A tyrosine in a loop of the target, a DNA-binding transcriptional regulator of the MarR family from Negativicutes, was the most distinctive residue of the site studied here. Together with a neighbouring glutamine and a helical stretch later in the chain, it formed the surface facing a nanobody of 113 residues. All structures and changes in binding described below came from computation, and none was measured.

Target sequence: MEKTDTVVHQLYQTTRIITKEINRLLEQYELHSSEWTVIASIKEKGVVSQIVLAEHLNIEPSAISKSLISLEKKGLIQREEGLDKREKRVSLTEKAMGLYPTWEHIVKQHRNQLLQGVSAEKLDDLFLTLKTIFFNAQNITKS

Starting nanobody sequence: EVQLVESGGGVVQPGGSLRLSCVASRISSSSKVMAWYRQTPGNQRDWLATIAKRGPTYYADSVKGRFTVSRDNAKNTVYLQMNSLRPEDTALYYCRDLLDLYWGQGTLVTVSS

Folding the sequences together gives this model.
């Protein structure tokens, strides 16, 4: 098996296991891992549109819409009133803000465990390599 | 209406221990996610620890290793065991139902010699 095939396979396998575990950890605190990235983006940006979220997270518009519907049903996001009702803008509710420190700690603790034994130099190299793969993948999609 | 009642606060010397309790006085027995906070005068309430009905507990870095949160679901009670107390732990301690957004009244902990 060629090294390039092994690396790509390993990337998919690693992502799958990470997602499975973080979902198990977050679900007792009313959140799924896909919803965490949305929540974290809203927390960072404040009031934000669905379009901006989809672009920032590189996620299909339908997947963002599904996440926002789920989060709204849970009382974790609220629709912001404004002049432009054609664009759905959202913010975190008091409930989400109260849960946020717990979600953030779960995610940080999990990340620290995942990266145990990985040097700062190796993390820098990995990040640059993943960014290169990401940009190559975007260029294929555009073509 | 749901009332959360904290108790167990008091005066303790540095290095001492206290156990706080939070009892739901009404129908809050369905509280899935409970948390402890503390507040010093003029500051926001700081998150300390969170516990669900089942599963792991989570702690702020400032108290990890010294404080332990636990619960007795049959008694609708959440506990905060505070060990190795320091003067900076002096605060009003609150419990909170994070899903229904109820606060308790607070119980005062004073750590001084």
């Amino acid at each position: 098996m060629e090294k390039t095939d092994t690396v790509v396979h390993q990337l998919y396998q690693t992502t799958r296991i990470i997602t499975k575990e973080i979902n198990r950890l977050l679900e007792q605190y009313e959140l799924h891992s896909s919803e965490w990235t949305v929540i974290a983006s809203i927390k960072e940006k404040g009031v934000v549109s669905q379009i901006v979220l989809a672009e920032h997270l590189n996620i299909e518009p339908s997947a963002i819409s599904k996440s926002l519907i789920s989060l709204e049903k849970k009382g974790l996001i609220q629709r912001e009133e404004g002049l432009d009702k054609r664009e759905k803008r959202v913010s975190l509710t008091e409930k989400a803000m109260g849960l946020y420190p717990t979600w953030e700690h779960i995610v940080k603790q999990h990340r620290n465990q995942l990266l145990q034994g990985v040097s700062a130099e190796k993390l820098d190299d990995l990040f640059l390599t993943l960014k290169t793969i990401f940009f190559n993948a975007q260029n294929i999609t555009k073509s | 209406e749901v009332q959360l009642v904290e108790s167990g606060g008091g005066v303790v010397q540095p290095g001492g221990s206290l156990r706080l309790s939070c009892v739901a006085s009404r129908i809050s027995s369905s509280s899935k996610v409970m948390a402890w906070y503390r507040q010093t005068p003029g500051n926001q309430r700081d998150w300390l620890a969170t516990i669900a009905k089942r599963g792991p507990t989570y702690y702020a870095d400032s108290v990890k290793g010294r404080f332990t949160v636990s619960r007795d679901n049959a008694k609708n009670t959440v506990y905060l065991q505070m060990n190795s107390l320091r003067p900076e732990d002096t605060a009003l301690y609150y419990c909170r139902d994070l899903l229904d957004l109820y606060w308790g009244q607070g119980t005062l902990v004073t750590v001084s010699s």

Residues were numbered sequentially along each chain, without an antibody numbering scheme. In the starting model, the binder's CDR2 lay against target Tyr29, framework Trp47 rested on target Pro101 and His105, and CDR3 met the target helix around Glu94 and Lys95. Each mutant was built from, and compared with, the best design so far, here called the working design.

## Mutant 1: positions 55 and 58

With isoleucine in place of Gly55 and arginine in place of Tyr58, both in CDR2, the binder was predicted to hold the target about as tightly as the starting design did. Gly55 had only grazed target Gln28, and Tyr58 had packed against target Tyr29 and Ile106. The mutant adopted a different pose, in which Ile55 lay on target Thr102, His105 and Ile106, while Arg58 touched Pro101 and formed a salt bridge with Glu104. One set of contacts seemed to have been traded for another of similar worth, and neither replacement was kept.

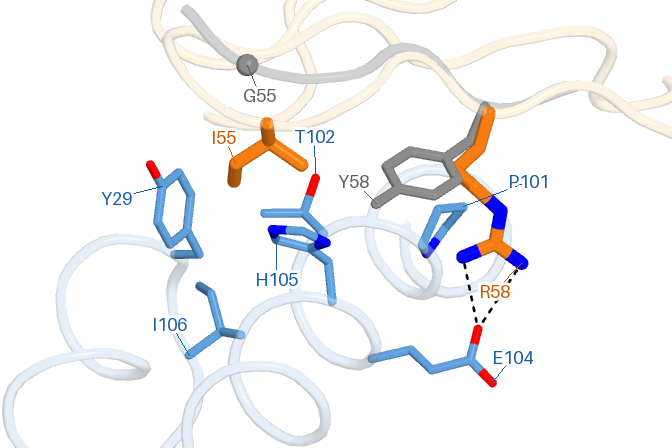
Isoleucine in place of Gly55 and arginine in place of Tyr58 near target Tyr29, Pro101, Thr102, Glu104, His105 and Ile106, with the old binder laid onto the new pose, old side chains in gray, new ones in orange and target residues in blue. The close-ups each come from a single predicted structure, whose polar contacts are dashed; the text follows the consensus of the predictions, so the two can differ.

## Mutant 2: positions 58 and 98

In this model, leucine in place of Tyr58 and isoleucine in place of Leu98 appeared to leave the binder far worse at binding the target. Tyr58 had covered target Tyr29 and Ile106, and Leu98, in CDR3, had rested on target Gly98 and Leu99. The mutant could not be placed reliably, so its contacts were unknown. Both new side chains were hydrophobic, which suggested a problem of shape, but the two effects could not be separated. Both replacements were discarded.

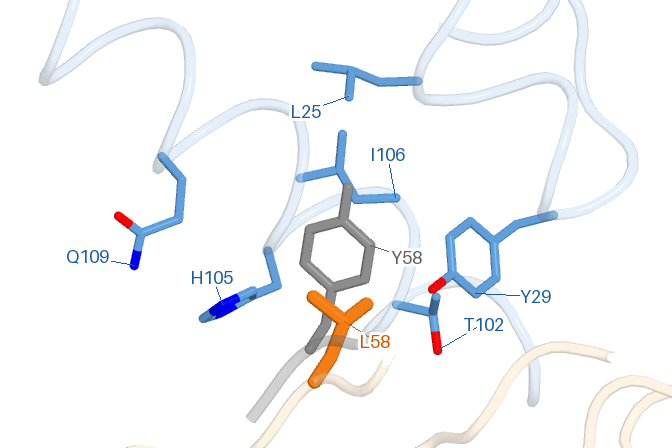
Leucine in place of Tyr58, shown with target Leu25, Tyr29, Thr102, His105, Ile106 and Gln109.

## Mutant 3: position 33

Once isoleucine was introduced in place of Val33, in CDR1, the predicted interaction with the target strengthened. Valine had touched only target Tyr29. Isoleucine, one carbon larger, kept that contact and also reached target Leu99, which the binder's own Leu99 ceased to touch. The added carbon probably filled a small hydrophobic space between the target's loop and helix. This mutant became the working design.

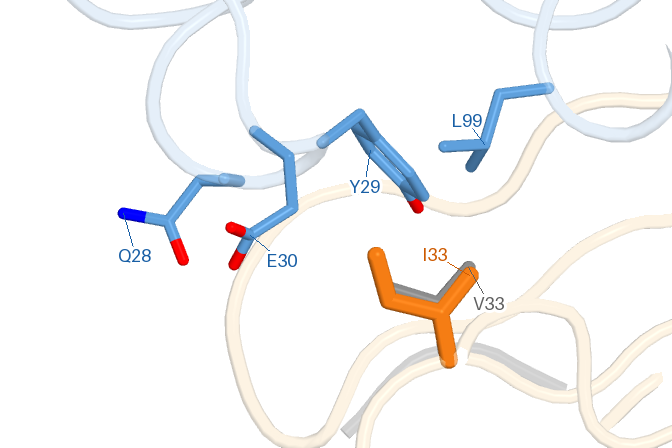
Isoleucine in place of Val33, shown with target Gln28, Tyr29, Glu30 and Leu99.

## Mutant 4: position 99

As far as binding the target went, aspartate in place of the binder's Leu99 was predicted to be neutral. This CDR3 leucine had packed against target Glu30. Aspartate formed a salt bridge with target Lys95 but also brought its negative charge close to that of Glu30, which binder Ile33 now touched. The attraction and repulsion may have roughly cancelled, and the leucine was retained.

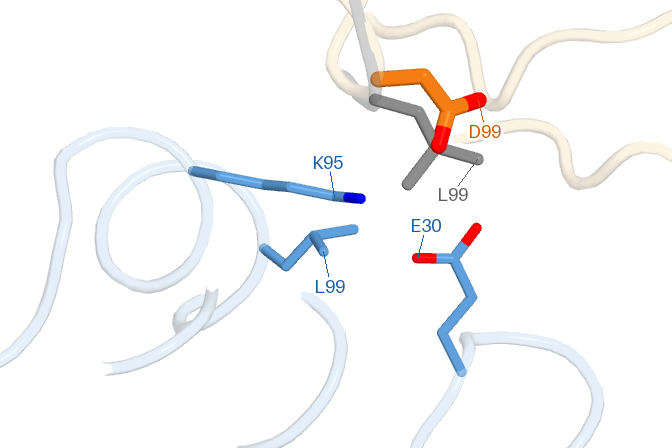
Aspartate in place of binder Leu99, shown with target Glu30, Lys95 and Leu99.

## Mutant 5: position 96

The mutant with asparagine in place of Arg96 was computed to be a far worse binder than the working design. From CDR3, the arginine had formed a salt bridge with target Glu94, and without it no dependable pose was found. Asparagine is shorter and uncharged, so the result suggested that this ion pair anchored one end of the interface. Arg96 stayed.

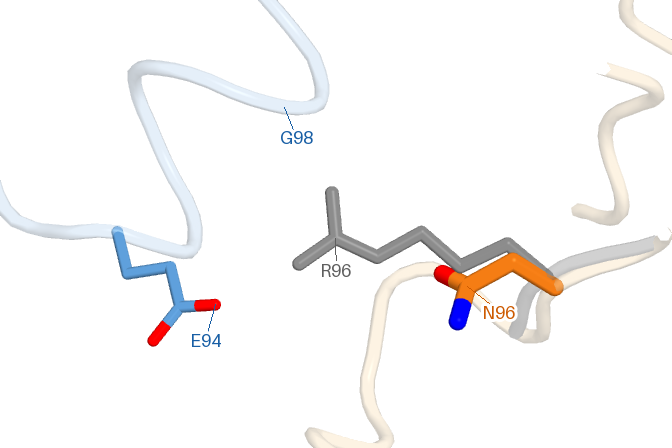
Asparagine in place of Arg96 near target Glu94 and Gly98, with the mutant laid onto the earlier design's pose.

## Mutant 6: positions 55 and 58

With alanine in place of Gly55 and valine in place of Tyr58, the binder was predicted to grip the target more tightly. Glycine had made no lasting contact in the working design, whereas the alanine packed against target Gln28 and Tyr29. Valine touched the same target residues as the tyrosine it replaced, namely Tyr29, Thr102, His105 and Ile106, so a compact aliphatic side chain apparently sufficed on this patch. The new packing at position 55 was a plausible source of the gain, although neither replacement was tested alone. Both entered the working design.

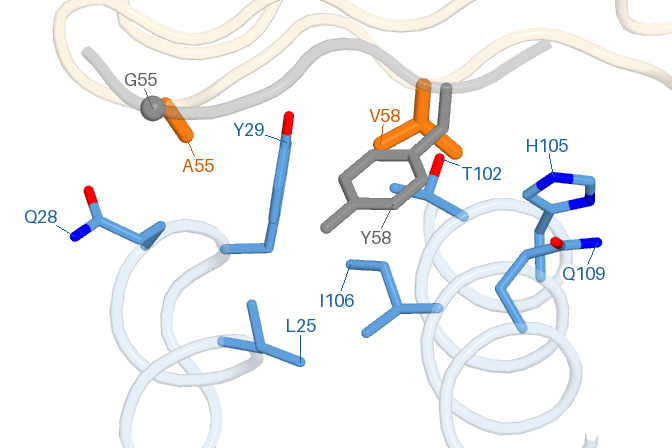
Alanine in place of Gly55 and valine in place of Tyr58, shown with target Gln28, Tyr29, Thr102, His105 and Ile106.

## Mutant 7: position 54

In this model, alanine in place of Arg54 appeared to leave the binder no better or worse at binding the target. The CDR2 arginine had merely brushed target Gln28, and alanine made no steady contact. Its length and charge seemed to contribute little, but the working design was left as it was.

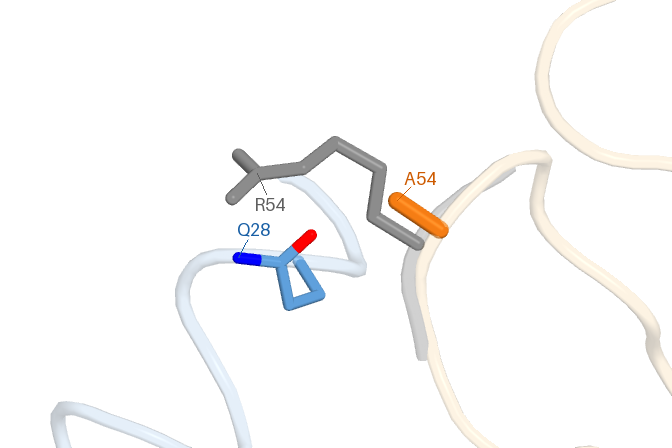
Alanine in place of Arg54, shown with target Gln28.

## Mutant 8: positions 52 and 53

Once tyrosine was introduced in place of Ala52 and proline in place of Lys53, the modelled interaction grew stronger. Alanine had touched only target Tyr29, while the larger ring spanned both Tyr29 and Thr102. Position 53 had no regular contact before or after, although proline may have stiffened CDR2. Elsewhere, binder Ile33 and Thr50 lost their packing on target Tyr29, Trp47 gained contact with target Thr102, and framework Asp61 formed a hydrogen bond with target Gln109. The ring appeared to have taken over part of the work of covering Tyr29, though the gain could be assigned only to the pair. Both replacements were carried forward.

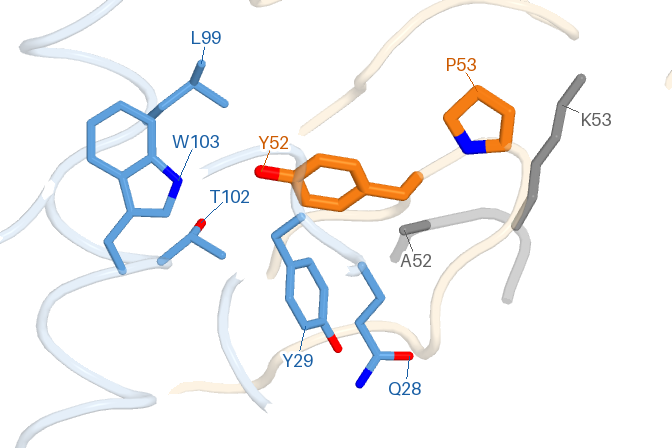
Tyrosine in place of Ala52 and proline in place of Lys53, shown with target Gln28, Tyr29, Leu99, Thr102 and Trp103.

## Mutant 9: positions 98 and 101

Asparagine in place of Leu98, together with glycine in place of Leu101, was predicted to be highly detrimental to binding. These CDR3 leucines had packed along the target helix, Leu98 on Gly98 and Leu99, and Leu101 on Glu94 and Lys95. In the mutant the pose changed, Asn98 formed a hydrogen bond with target Lys95, and Gly101 had no steady partner. A polar contact was probably poor compensation for two hydrophobic side chains, and the pair was rejected.

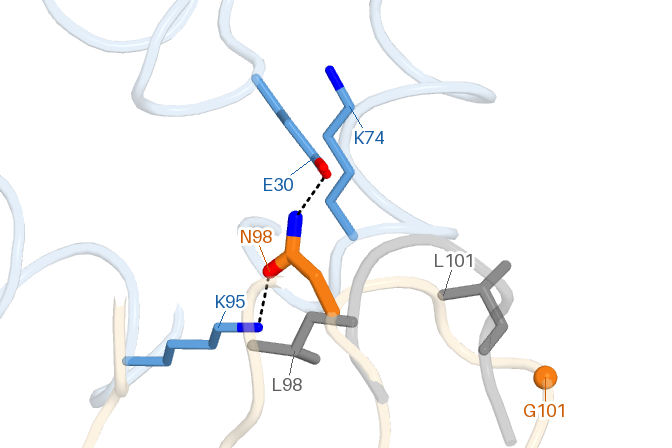
Asparagine in place of Leu98 and glycine in place of Leu101 near target Glu30, Lys74 and Lys95, with the old binder laid onto the new pose.

## Mutant 10: position 33

The mutant carrying phenylalanine in place of Ile33 was predicted to be a much poorer binder than the working design. Isoleucine had packed against target Leu99, but no convincing pose emerged with phenylalanine. Since valine had been accommodated and isoleucine preferred, the likely explanation was a space too small for a rigid ring, particularly with binder Tyr52 now present. Ile33 was kept.

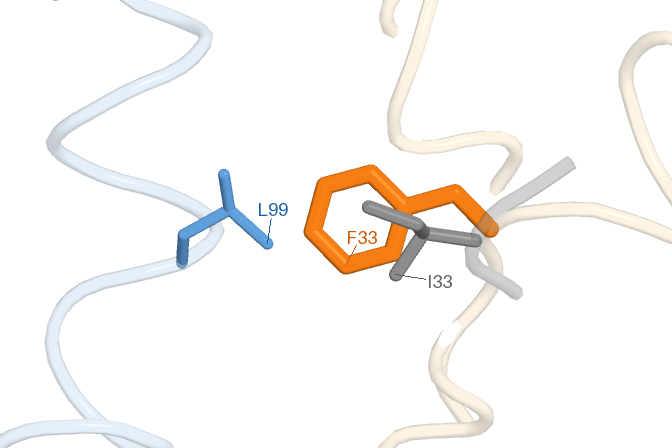
Phenylalanine in place of Ile33 near target Leu99, with the mutant laid onto the earlier design's pose.

## Mutant 11: position 101

With phenylalanine in place of Leu101, the binder was expected to hold the target more loosely. Leucine had lain against both Glu94 and Lys95 of the target, whereas phenylalanine touched only Glu94. Charged residues also offer nonpolar carbon for packing, and a branched aliphatic side chain may have fitted it better than a flat ring. The replacement was not adopted.

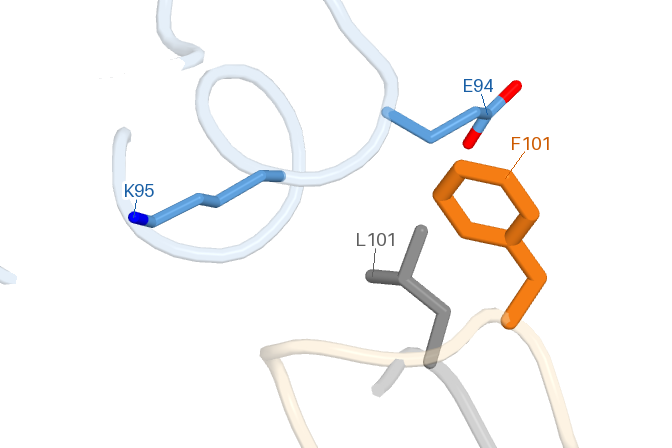
Phenylalanine in place of Leu101, shown with target Glu94 and Lys95.

## Mutant 12: positions 50 and 52

In this model, serine in place of Thr50 and alanine in place of Tyr52 appeared to leave the binder worse at binding the target. Serine preserved both the hydrogen bond and the packing that threonine had made with target Thr102. Alanine kept contact with target Tyr29 but no longer reached Thr102. Binder Ile33 returned to Tyr29, and Asp61 gained a salt bridge with target Lys108, yet these did not make up the difference. Loss of the ring was the likelier cause, although the missing threonine methyl group could have contributed. Neither replacement was retained.

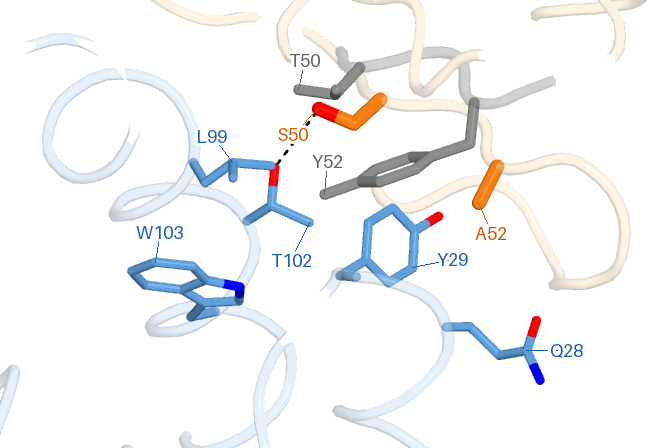
Serine in place of Thr50 and alanine in place of Tyr52, shown with target Gln28, Tyr29, Leu99, Thr102 and Trp103.

## Mutant 13: positions 28 and 32

Once threonine was introduced in place of Ser28 and glutamate in place of Lys32, the predicted interaction weakened. Neither CDR1 position touched the target consistently in either design, so the contacts did not explain the result. An effect on loop shape or overall charge was possible. Both replacements were dropped.

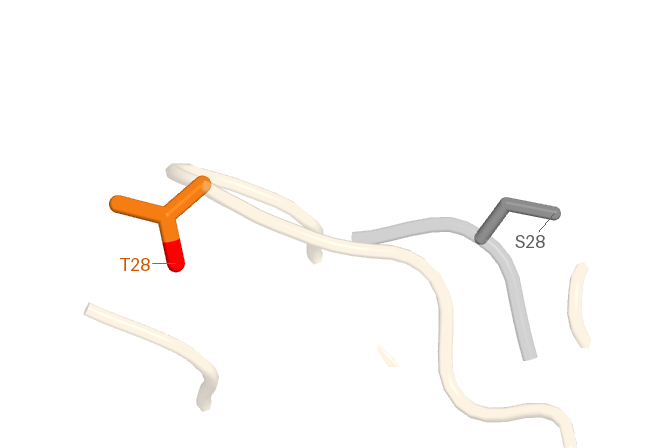
Threonine in place of Ser28, with the old binder laid onto the new pose and no target residue near enough to be drawn.

## Mutant 14: positions 29 and 54

For binding to the target, valine in place of Ser29 and lysine in place of Arg54 were together computed to be neutral. These positions, in CDR1 and CDR2 respectively, had no sustained contact with the target before or after. The working design remained unchanged.

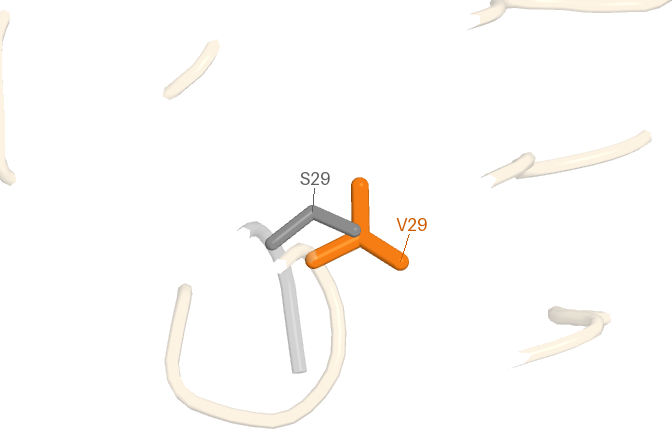
Valine in place of Ser29, with no target residue near enough to be drawn.

## Mutant 15: position 54

The mutant with lysine in place of Arg54 alone was predicted to be about as good a binder as the working design. Neither side chain engaged the target. This agreed with the earlier alanine result and suggested that Val29 had also made little difference in the preceding mutant. Arg54 was retained.

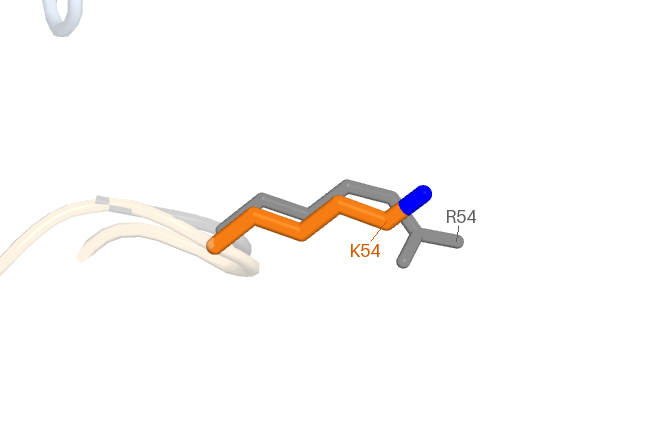
Lysine in place of Arg54, with no target residue near enough to be drawn.

## Mutant 16: position 52

With glutamate in place of Tyr52, the binder was predicted to hold the target far more loosely. The tyrosine had packed against target Tyr29 and Thr102, and the mutant yielded no trustworthy pose. Designs with alanine here had still docked, so loss of the ring seemed an incomplete explanation. Burying a carboxylate against this uncharged patch probably added a cost of its own. Tyr52 was kept.

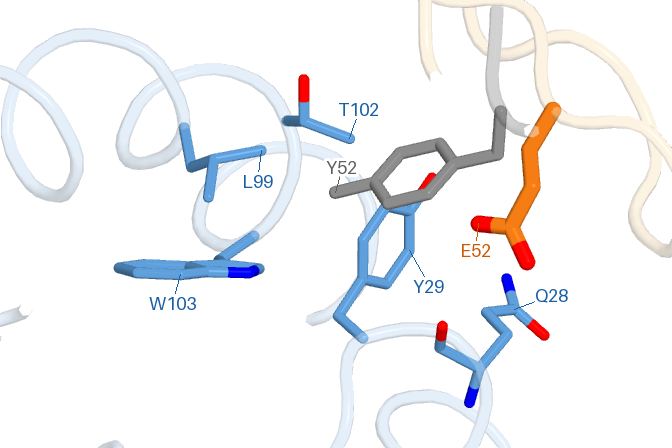
Glutamate in place of Tyr52, shown with target Gln28, Tyr29, Leu99, Thr102 and Trp103.

## The final design and the preferences of the site

Mutant 8 was the best design overall. It carried isoleucine in place of Val33, tyrosine in place of Ala52, proline in place of Lys53, alanine in place of Gly55 and valine in place of Tyr58. It was predicted to bind far better than the starting nanobody, although confidence in its modelled interface was only moderate.

Final sequence: EVQLVESGGGVVQPGGSLRLSCVASRISSSSKIMAWYRQTPGNQRDWLATIYPRAPTVYADSVKGRFTVSRDNAKNTVYLQMNSLRPEDTALYYCRDLLDLYWGQGTLVTVSS

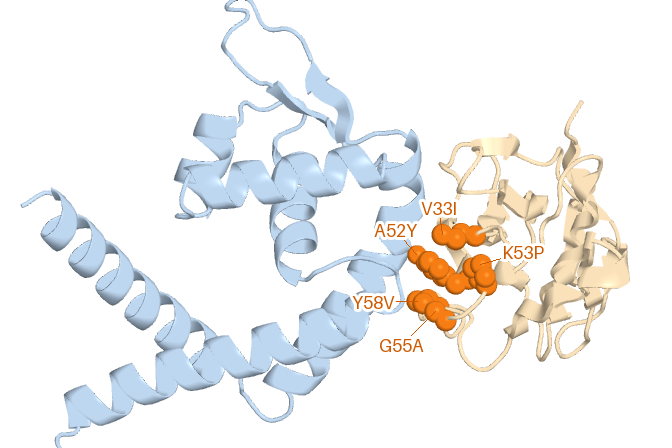
The whole final complex, with the target in pale blue, the binder in pale orange and the side chains that differ from the start as orange spheres.

The predictions favored close, uncharged packing around target Tyr29 and Thr102, provided by an aromatic ring at binder position 52, a small side chain at 55 and a compact hydrophobic one at 58, although these preferences came largely from paired replacements. Along the target helix, they favored isoleucine at binder position 33 against Leu99, arginine at 96 opposite Glu94, and leucines at 98 and 101. The final model also contained Trp47 lying on the helix and hydrogen bonds from binder Thr50 to target Thr102, from Asp61 to Gln109, and from the backbone at Pro56 and Tyr59 to Tyr29 and His105, respectively. Of these binder residues, only Thr50 was varied.

Binder positions 29, 54 and 99 tolerated the replacements tried, without predicted gain. The predictions argued against phenylalanine at 33 or 101, a negative charge at 52, loss of the arginine at 96 and removal of the leucines at 98 and 101 together. They also disfavored pairing leucine at 58 with isoleucine at 98, or threonine at 28 with glutamate at 32.